# Design review: a minibinder for a Methanobrevibacter winged helix-turn-helix regulator

The target is a winged helix-turn-helix transcriptional regulator from Methanobrevibacter, or possibly one domain of it.

Target sequence: MEEKLNKDEIWDLIGFIKISQTRYNTLKALEKDFLMPSEISRRTGIRTSQVSSALQKMKARGLVVCKNEHVRKGRIYMITEKGSMLLDMLDNNI

Starting minibinder sequence: NKYMEEIIKLIEKIIKYIPREELGAFGRFVSFFFEGYKKGLLSQKVLRNYVEDFREFLEELKAQQ

Modelled complex:
């Protein structure tokens, strides 16, 4: 069952994020704020294209959502409960 | 283990592309990964998914060149 965080899903998500500081820093920027990719880029120093790519991968894994999917530009992202729980695990173990 | 052999090959390739300032963080992740593997914490399904994560990361690094 993949709908709740089981051990395998937790390990999968840990690996997915820990392998890439770009992914971690992008997710962390959304911990307390709703942000556009350009805003995340400005805060993290990561190029907007890298941020956008990371957001798409994280969205596919349920770690973030887009608040306004219908617009072509100015998309705003927020962290999900799953994403927030993952950050808590990563920040408390490292 | 075929997944472990593949992962080791991918790590070697990633080291060639990874920016100098990111190498420390990647090394710590690799240590974390091997520790998890040695402790039996990673199922075969998870190992297969990690192969894909390593591959995807390598492609990201190549795209940044």
């Amino acid at each position: 069952m993949e709908e709740k965080l089981n051990k395998d899903e937790i390990w999968d998500l840990i690996g997915f994020i820990k392998i890439s500081q770009t992914r971690y820093n992008t997710l962390k920027a959304l911990e307390k704020d709703f942000l556009m990719p350009s805003e995340i880029s400005r805060r993290t120093g990561i190029r907007t294209s890298q941020v956008s790519s990371a957001l798409q991968k994280m969205k596919a894994r349920g770690l973030v959502v887009c608040k306004n999917e219908h617009v072509r530009k100015g998309r705003i992202y927020m962290i999900t409960e799953k994403g927030s729980m993952l950050l808590d695990m990563l920040d408390n173990n490292i | 283990n075929k997944y472990m052999e593949e992962i080791i090959k991918l790590i070697e390739k990633i080291i060639k592309y990874i920016p100098r300032e990111e190498l420390g963080a990647f090394g710590r992740f690799v240590s974390f990964f091997f520790e998890g593997y040695k402790k039996g914490l990673l199922s075969q399904k998870v190992l297969r998914n990690y192969v894909e994560d390593f591959r995807e990361f390598l492609e990201e690094l190549k795209a940044q060149q």

All structures and effects on binding described here are computed, and none has been tested experimentally.

## Trial 1: F32W/K45H/E56Q

In the starting binder, the first incumbent, F32 rests against target W11, I14 and K18. Binder K45 grazes target D8, and binder E56 forms a salt bridge with target R23. The predicted effect of F32W/K45H/E56Q on binding is detrimental, and the incumbent stays.

W32 keeps the same neighbors, while Q56 hydrogen-bonds to target R23 and touches target K57. Binder F29 loses contact with target G15. The larger ring may disturb nearby packing, or the lost charge may matter, but the trial cannot separate these effects.

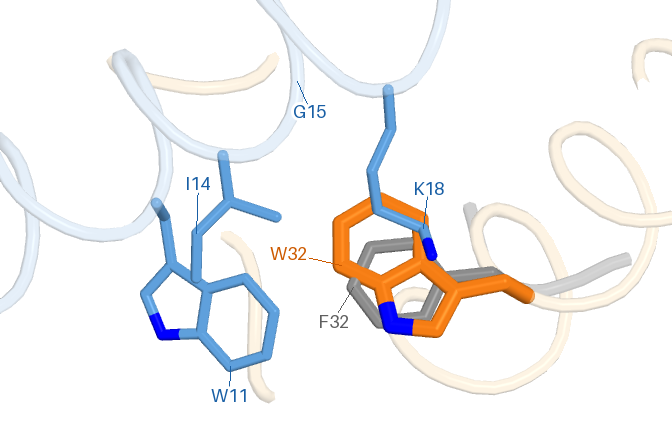
F32W beside target W11, I14, G15 and K18, with the old side chain in gray, the new one in orange and target residues in blue. Throughout, dashed lines are the polar contacts of just the one model drawn; only those that persist from model to model count as bonds in the text.

## Trial 2: Y50I/E56Q/E60D

Binder Y50, in helix 3, lies against target W11 and G15 and hydrogen-bonds to their backbone. Binder E56 pairs with target R23, and E60 with target R23 and K57. Variant Y50I/E56Q/E60D is modeled as a severely compromised binder and is dropped.

It cannot be placed reliably on the target, so its contacts are unknown. Losing the tyrosine's ring and hydroxyl is a plausible cause, though both acidic positions change too.

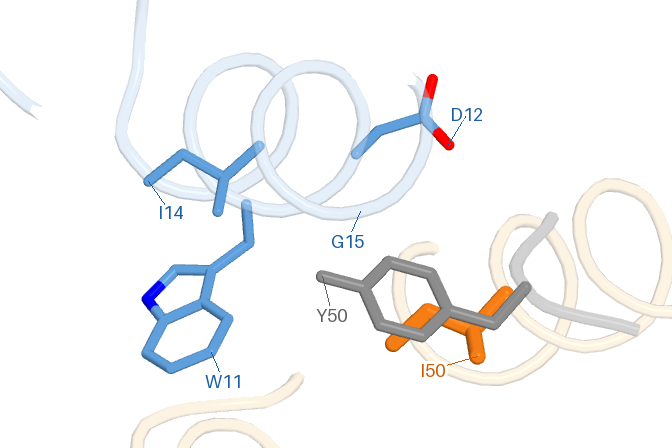
Y50I with target W11, D12, I14 and G15.

## Trial 3: I14V/A25E/L41E

Binder I14, in helix 1, makes no consistent contact with the target. A25, in helix 2, touches target Q21, and loop residue L41 leans on target W11. The predicted change in binding for I14V/A25E/L41E is an increase, and the variant becomes the incumbent.

E25 forms a salt bridge with target K18, E41 still touches target W11, and V14 stays out of the interface. Binder E22 now reaches target Q21, while F32 loses target K18 and E60 loses its bridge to target K57. The new charge pair may explain the gain, but no mutation is tested alone.

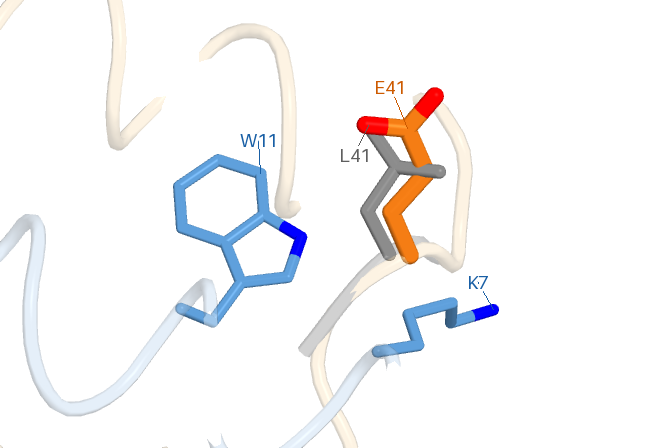
L41E with target K7 and W11.

## Trial 4: F32I

Binder F32, in helix 2, now contacts target W11 and I14. With F32I, the complex is expected to form less readily, so the incumbent is kept.

I32 touches target W11 and I94 but no longer target I14, and binder E60 regains its bridge to target K57. Both side chains are hydrophobic, which suggests that shape matters: a flat ring probably covers this patch better than a short, branched chain.

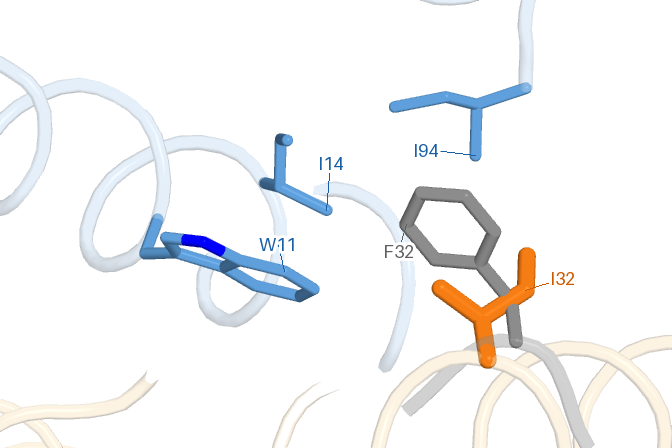
F32I with target W11, I14 and I94.

## Trial 5: L42R

Binder L42 sits in the loop between helices 2 and 3, against target W11. The likely effect of L42R is much weaker predicted binding, and the mutation is discarded.

No dependable bound arrangement emerges. A long, charged side chain is probably hard to accommodate where leucine makes a nonpolar contact with the indole ring.

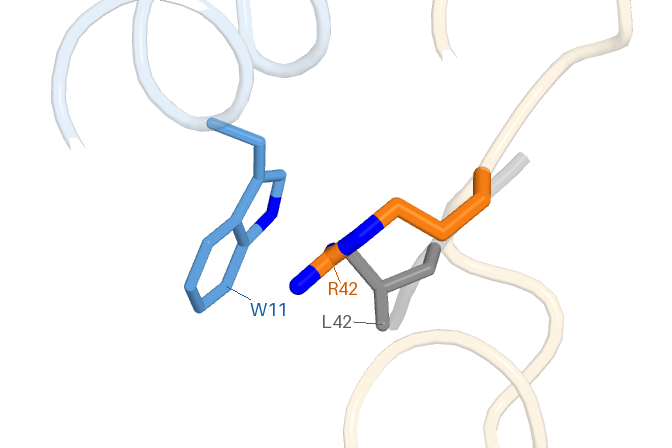
L42R with target W11.

## Trial 6: E56F/E60Q

Binder E56 and E60 both form salt bridges with target R23, and E60 also hydrogen-bonds to target S20. The computed effect of E56F/E60Q on binding is strongly detrimental, and the incumbent stands.

F56 lies against target S20 and R23, and Q60 hydrogen-bonds to target T22. Contacts shift elsewhere too: binder F29, for example, trades target G15 for I94. Removing both negative charges probably releases this end of helix 3 from the target's basic patch, and the neutral contacts appear not to compensate.

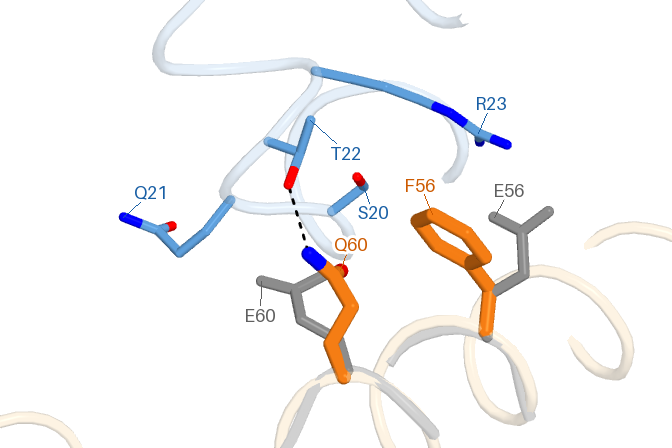
E56F and E60Q with target S20, Q21, T22 and R23, the old binder superimposed on the new pose.

## Trial 7: L42V

This mutation shortens binder L42, the loop residue resting on target W11. Variant L42V is predicted to be an improved binder and becomes the incumbent.

V42 keeps that contact, and neighboring E41 gains a backbone hydrogen bond to target W11, although binder D53 draws away from target F16. A smaller nonpolar residue may let the loop settle more closely around the tryptophan, which also fits the poor result with arginine.

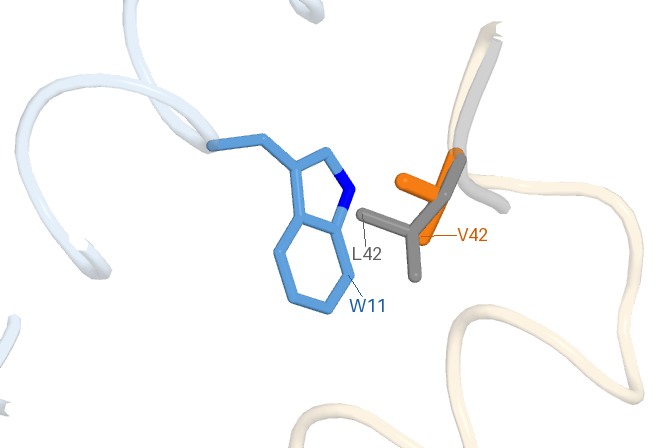
L42V with target W11.

## Trial 8: E25P/R28K/Y50F

Binder E25 pairs with target K18 and touches target Q21, while binder R28 just reaches target I94. Binder Y50 still hydrogen-bonds to the target backbone at W11 and G15. For E25P/R28K/Y50F, the prediction is a decrease in binding, and the incumbent remains.

F50 preserves the ring contacts but has no hydroxyl to make the hydrogen bonds. P25 loses the salt bridge and only brushes target Q21, and K28 has no lasting contact. The missing polar interactions at either 25 or 50 could account for the decline.

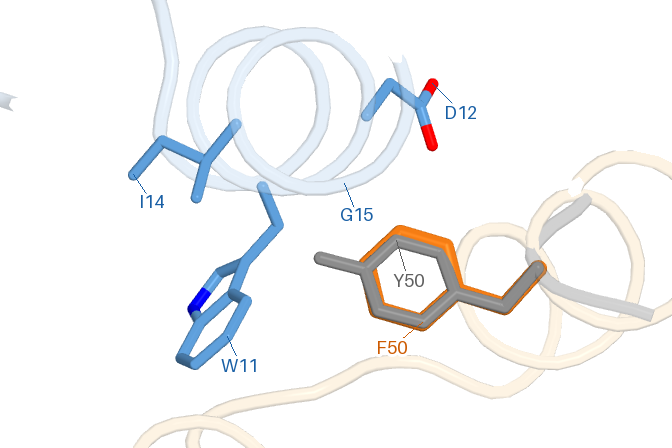
Y50F with target W11, D12, I14 and G15.

## Trial 9: F54Y

Binder F54, in helix 3, presses against target I19. If the binder carries F54Y, its complex is expected to form far less readily, so F54 is retained.

The variant has no trustworthy placement on the target. The only addition is a hydroxyl, which suggests a tight, nonpolar environment with no room or partner for it. Whether the trouble lies at the interface or within the binder's own fold is unclear.

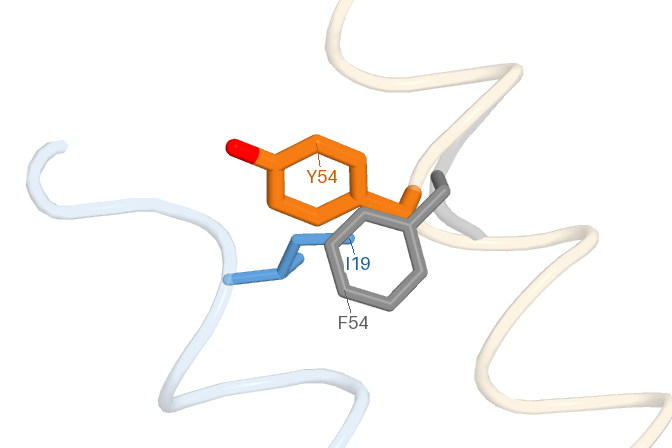
F54Y with target I19.

## Trial 10: F29M/F33M/K45A

Binder F29 spans target I14, G15, K18 and I19. Binder F33 touches target W11, and K45 is at the margin near target D8. F29M/F33M/K45A is predicted to make binding much weaker and is not carried forward.

M29 reaches only target K18 and I19, M33 contacts target I19 instead of W11, and A45 has no regular partner. Binder Y50 loses its hydrogen bond to target G15, and binder D53 comes close to the like charge of target D12. The aromatic rings may hold the helices in register in a way that flexible methionines cannot.

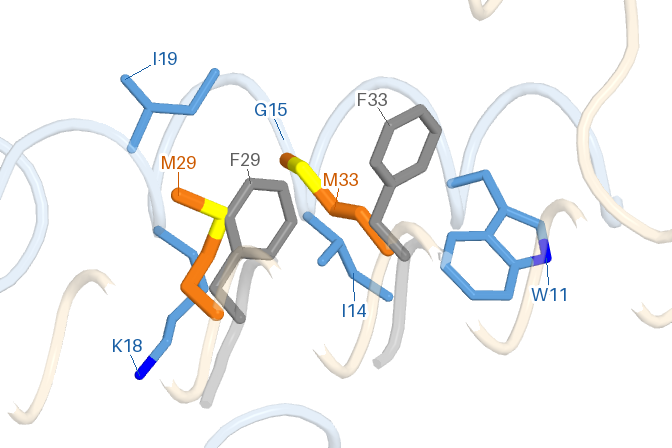
F29M and F33M with target W11, I14, G15, K18 and I19.

## Trial 11: F54L/E56K

Binder F54 contacts target I19, and binder E56 now bridges target R23 and K57. The modeled effect of F54L/E56K on binding is highly unfavorable, leaving the incumbent in place.

L54 still touches target I19, but K56 disengages, and binder Q64 loses target Q50. Lysine is probably repelled by the basic patch, and the smaller residue at 54 may add to the cost.

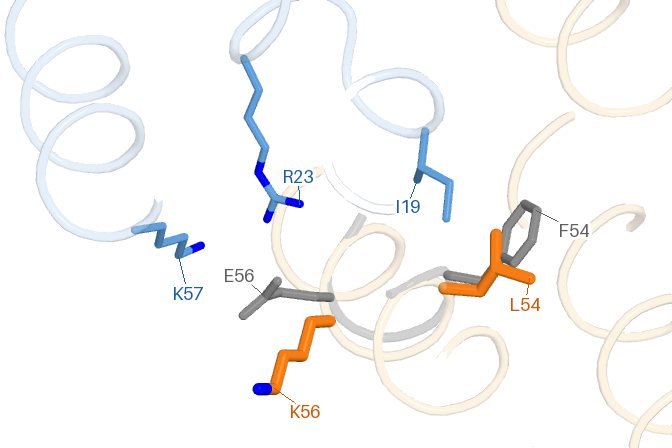
F54L and E56K with target I19, R23 and K57.

## Trial 12: E22H/F26L

Early in binder helix 2, E22 touches target Q21 and F26 skims target I19. Variant E22H/F26L is predicted to bind about as well as the incumbent, which is kept.

H22 and binder E25 both hydrogen-bond to target Q21, and L26 makes no persistent contact. Binder V46 and Y50 gain some packing, but the bridge from E25 to target K18, the contact of F32 with target I14 and the backbone bond from E41 to target W11 disappear. The gains and losses may roughly cancel.

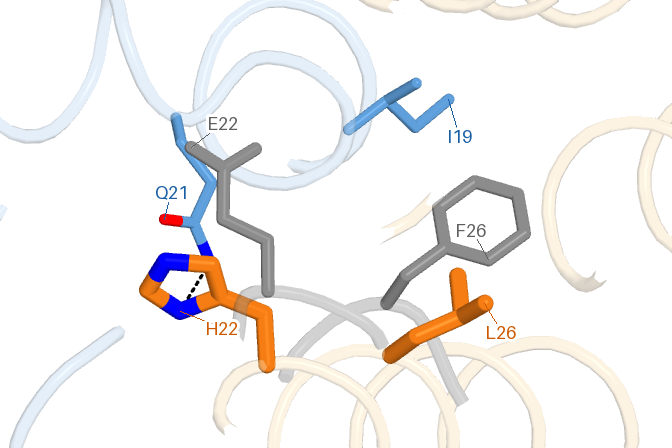
E22H and F26L with target I19 and Q21.

## Trial 13: F54R/E56G/E60I

Binder F54 sits against target I19, while binder E56 and E60 each pair with target R23 and K57. The computed change in binding for F54R/E56G/E60I is a large decrease, and the variant is set aside.

Its position on the target is too uncertain to interpret. Possible causes include a charge at a nonpolar site, the loss of both acids and a glycine that destabilizes the helix.

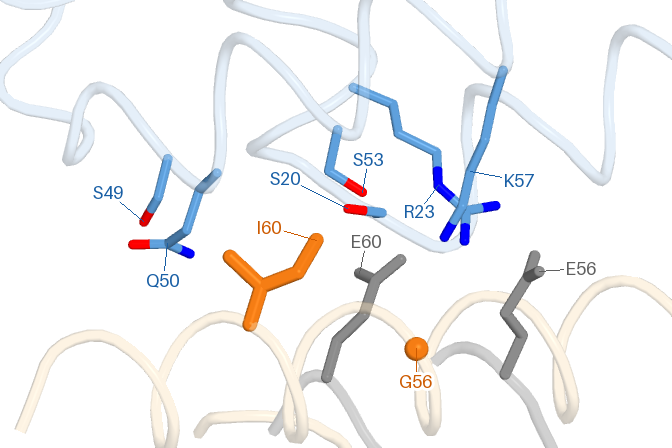
E56G and E60I near target S20, R23, Q50 and K57, the variant superimposed on the earlier design's pose.

## Trial 14: D53L/F57A

Binder D53 makes only glancing contact with target D12, G15, F16, I19 and R61. A turn further along helix 3, F57 lies against target I19 and S20. With D53L/F57A, the complex is expected to form more readily, and this variant becomes the incumbent.

L53 settles against target G15, F16 and I19, and A57 still touches target I19. Binder F32 exchanges target I14 for N93. Leucine probably suits this nonpolar patch better than aspartate, and alanine may make room for it, though neither mutation is isolated.

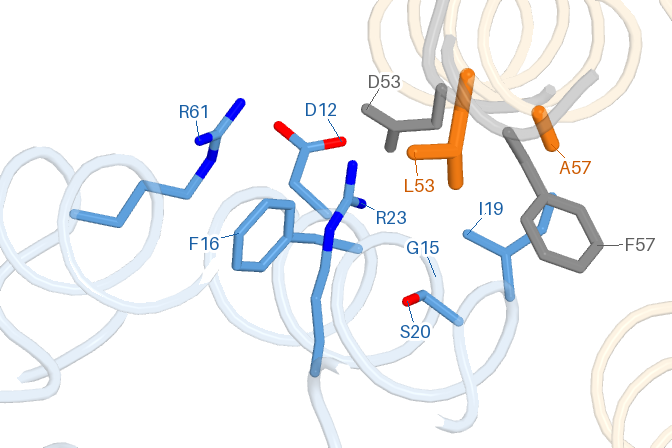
D53L and F57A with target residues including G15, F16, I19 and S20.

## Trial 15: R28D/E41N/Q64Y

Binder R28 and Q64 lightly touch target I94 and Q50, respectively. Binder E41 rests against target W11 and makes a backbone hydrogen bond to it. The expected effect of R28D/E41N/Q64Y is weaker binding, so the incumbent stays.

N41 keeps the hydrogen bond but loses the packing, D28 has no stable contact, and binder F32 loses target N93. Y64 lies against target Q50. Asparagine may be too short to cover the tryptophan as leucine and glutamate do, but the other mutations could also be responsible.

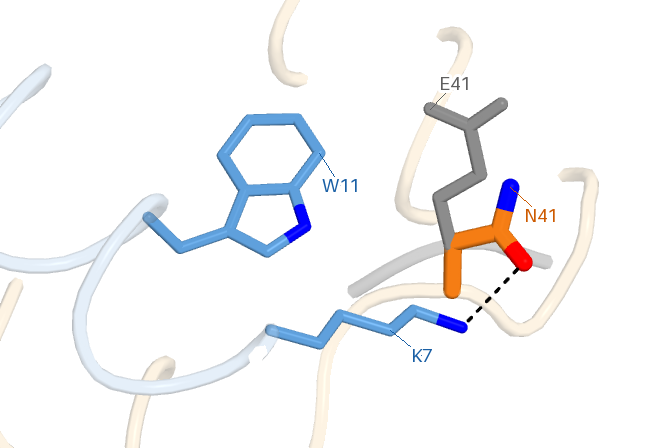
E41N with target K7 and W11.

## Trial 16: K13E/K38A

Neither binder K13, in helix 1, nor K38, in helix 2, consistently touches the target. The predicted effect of K13E/K38A on binding is about neutral, and the incumbent is unchanged.

The new residues also stay clear of the target, which probably explains why the change in charge matters so little.

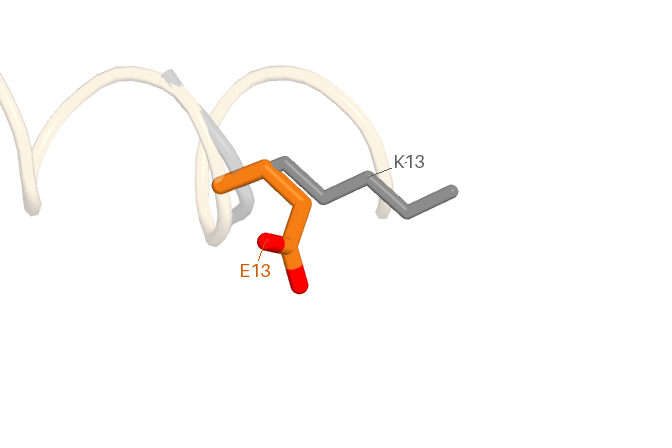
K13E, with no target residue close enough to be drawn.

## The resulting design

The best design comes from trial 14 and carries I14V/A25E/L41E/L42V/D53L/F57A. It is predicted to bind far better than the starting design, and its interface is modeled with confidence.

Final sequence: NKYMEEIIKLIEKVIKYIPREELGEFGRFVSFFFEGYKKGEVSQKVLRNYVELFREALEELKAQQ

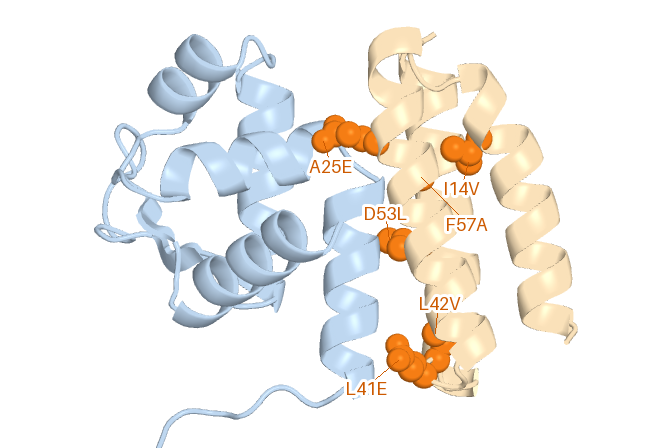
The whole final complex, with the target in pale blue, the binder in pale orange and side chains that differ from the start as orange spheres.

## What the target wants from a binder

The predictions favor nonpolar coverage of the target helix running from W11 to I19. Around target W11, they favor phenylalanine at binder 32, a compact valine at 42 and probably a side chain at 41 long enough to reach the ring. Binder F29, F33 and Y50, whose hydroxyl bonds to the target backbone, also look worth keeping, although each is changed only in combination. Against target G15, F16 and I19, the preferred set is binder L53, F54 and A57.

Polar contacts flank this core. The predictions favor acids at binder 56 and 60, facing target R23 and K57. Binder S43 and N49 hydrogen-bond to target D8 and D12 but are never varied. Binder E25 ends up bonded to target Q21, so its earlier salt bridge may be dispensable.

The clearest changes to avoid, each predicted to weaken binding on its own, are L42R, F54Y and, less severely, F32I. Every variant that removes the negative charge at binder 56 also fares worse, though always alongside other mutations.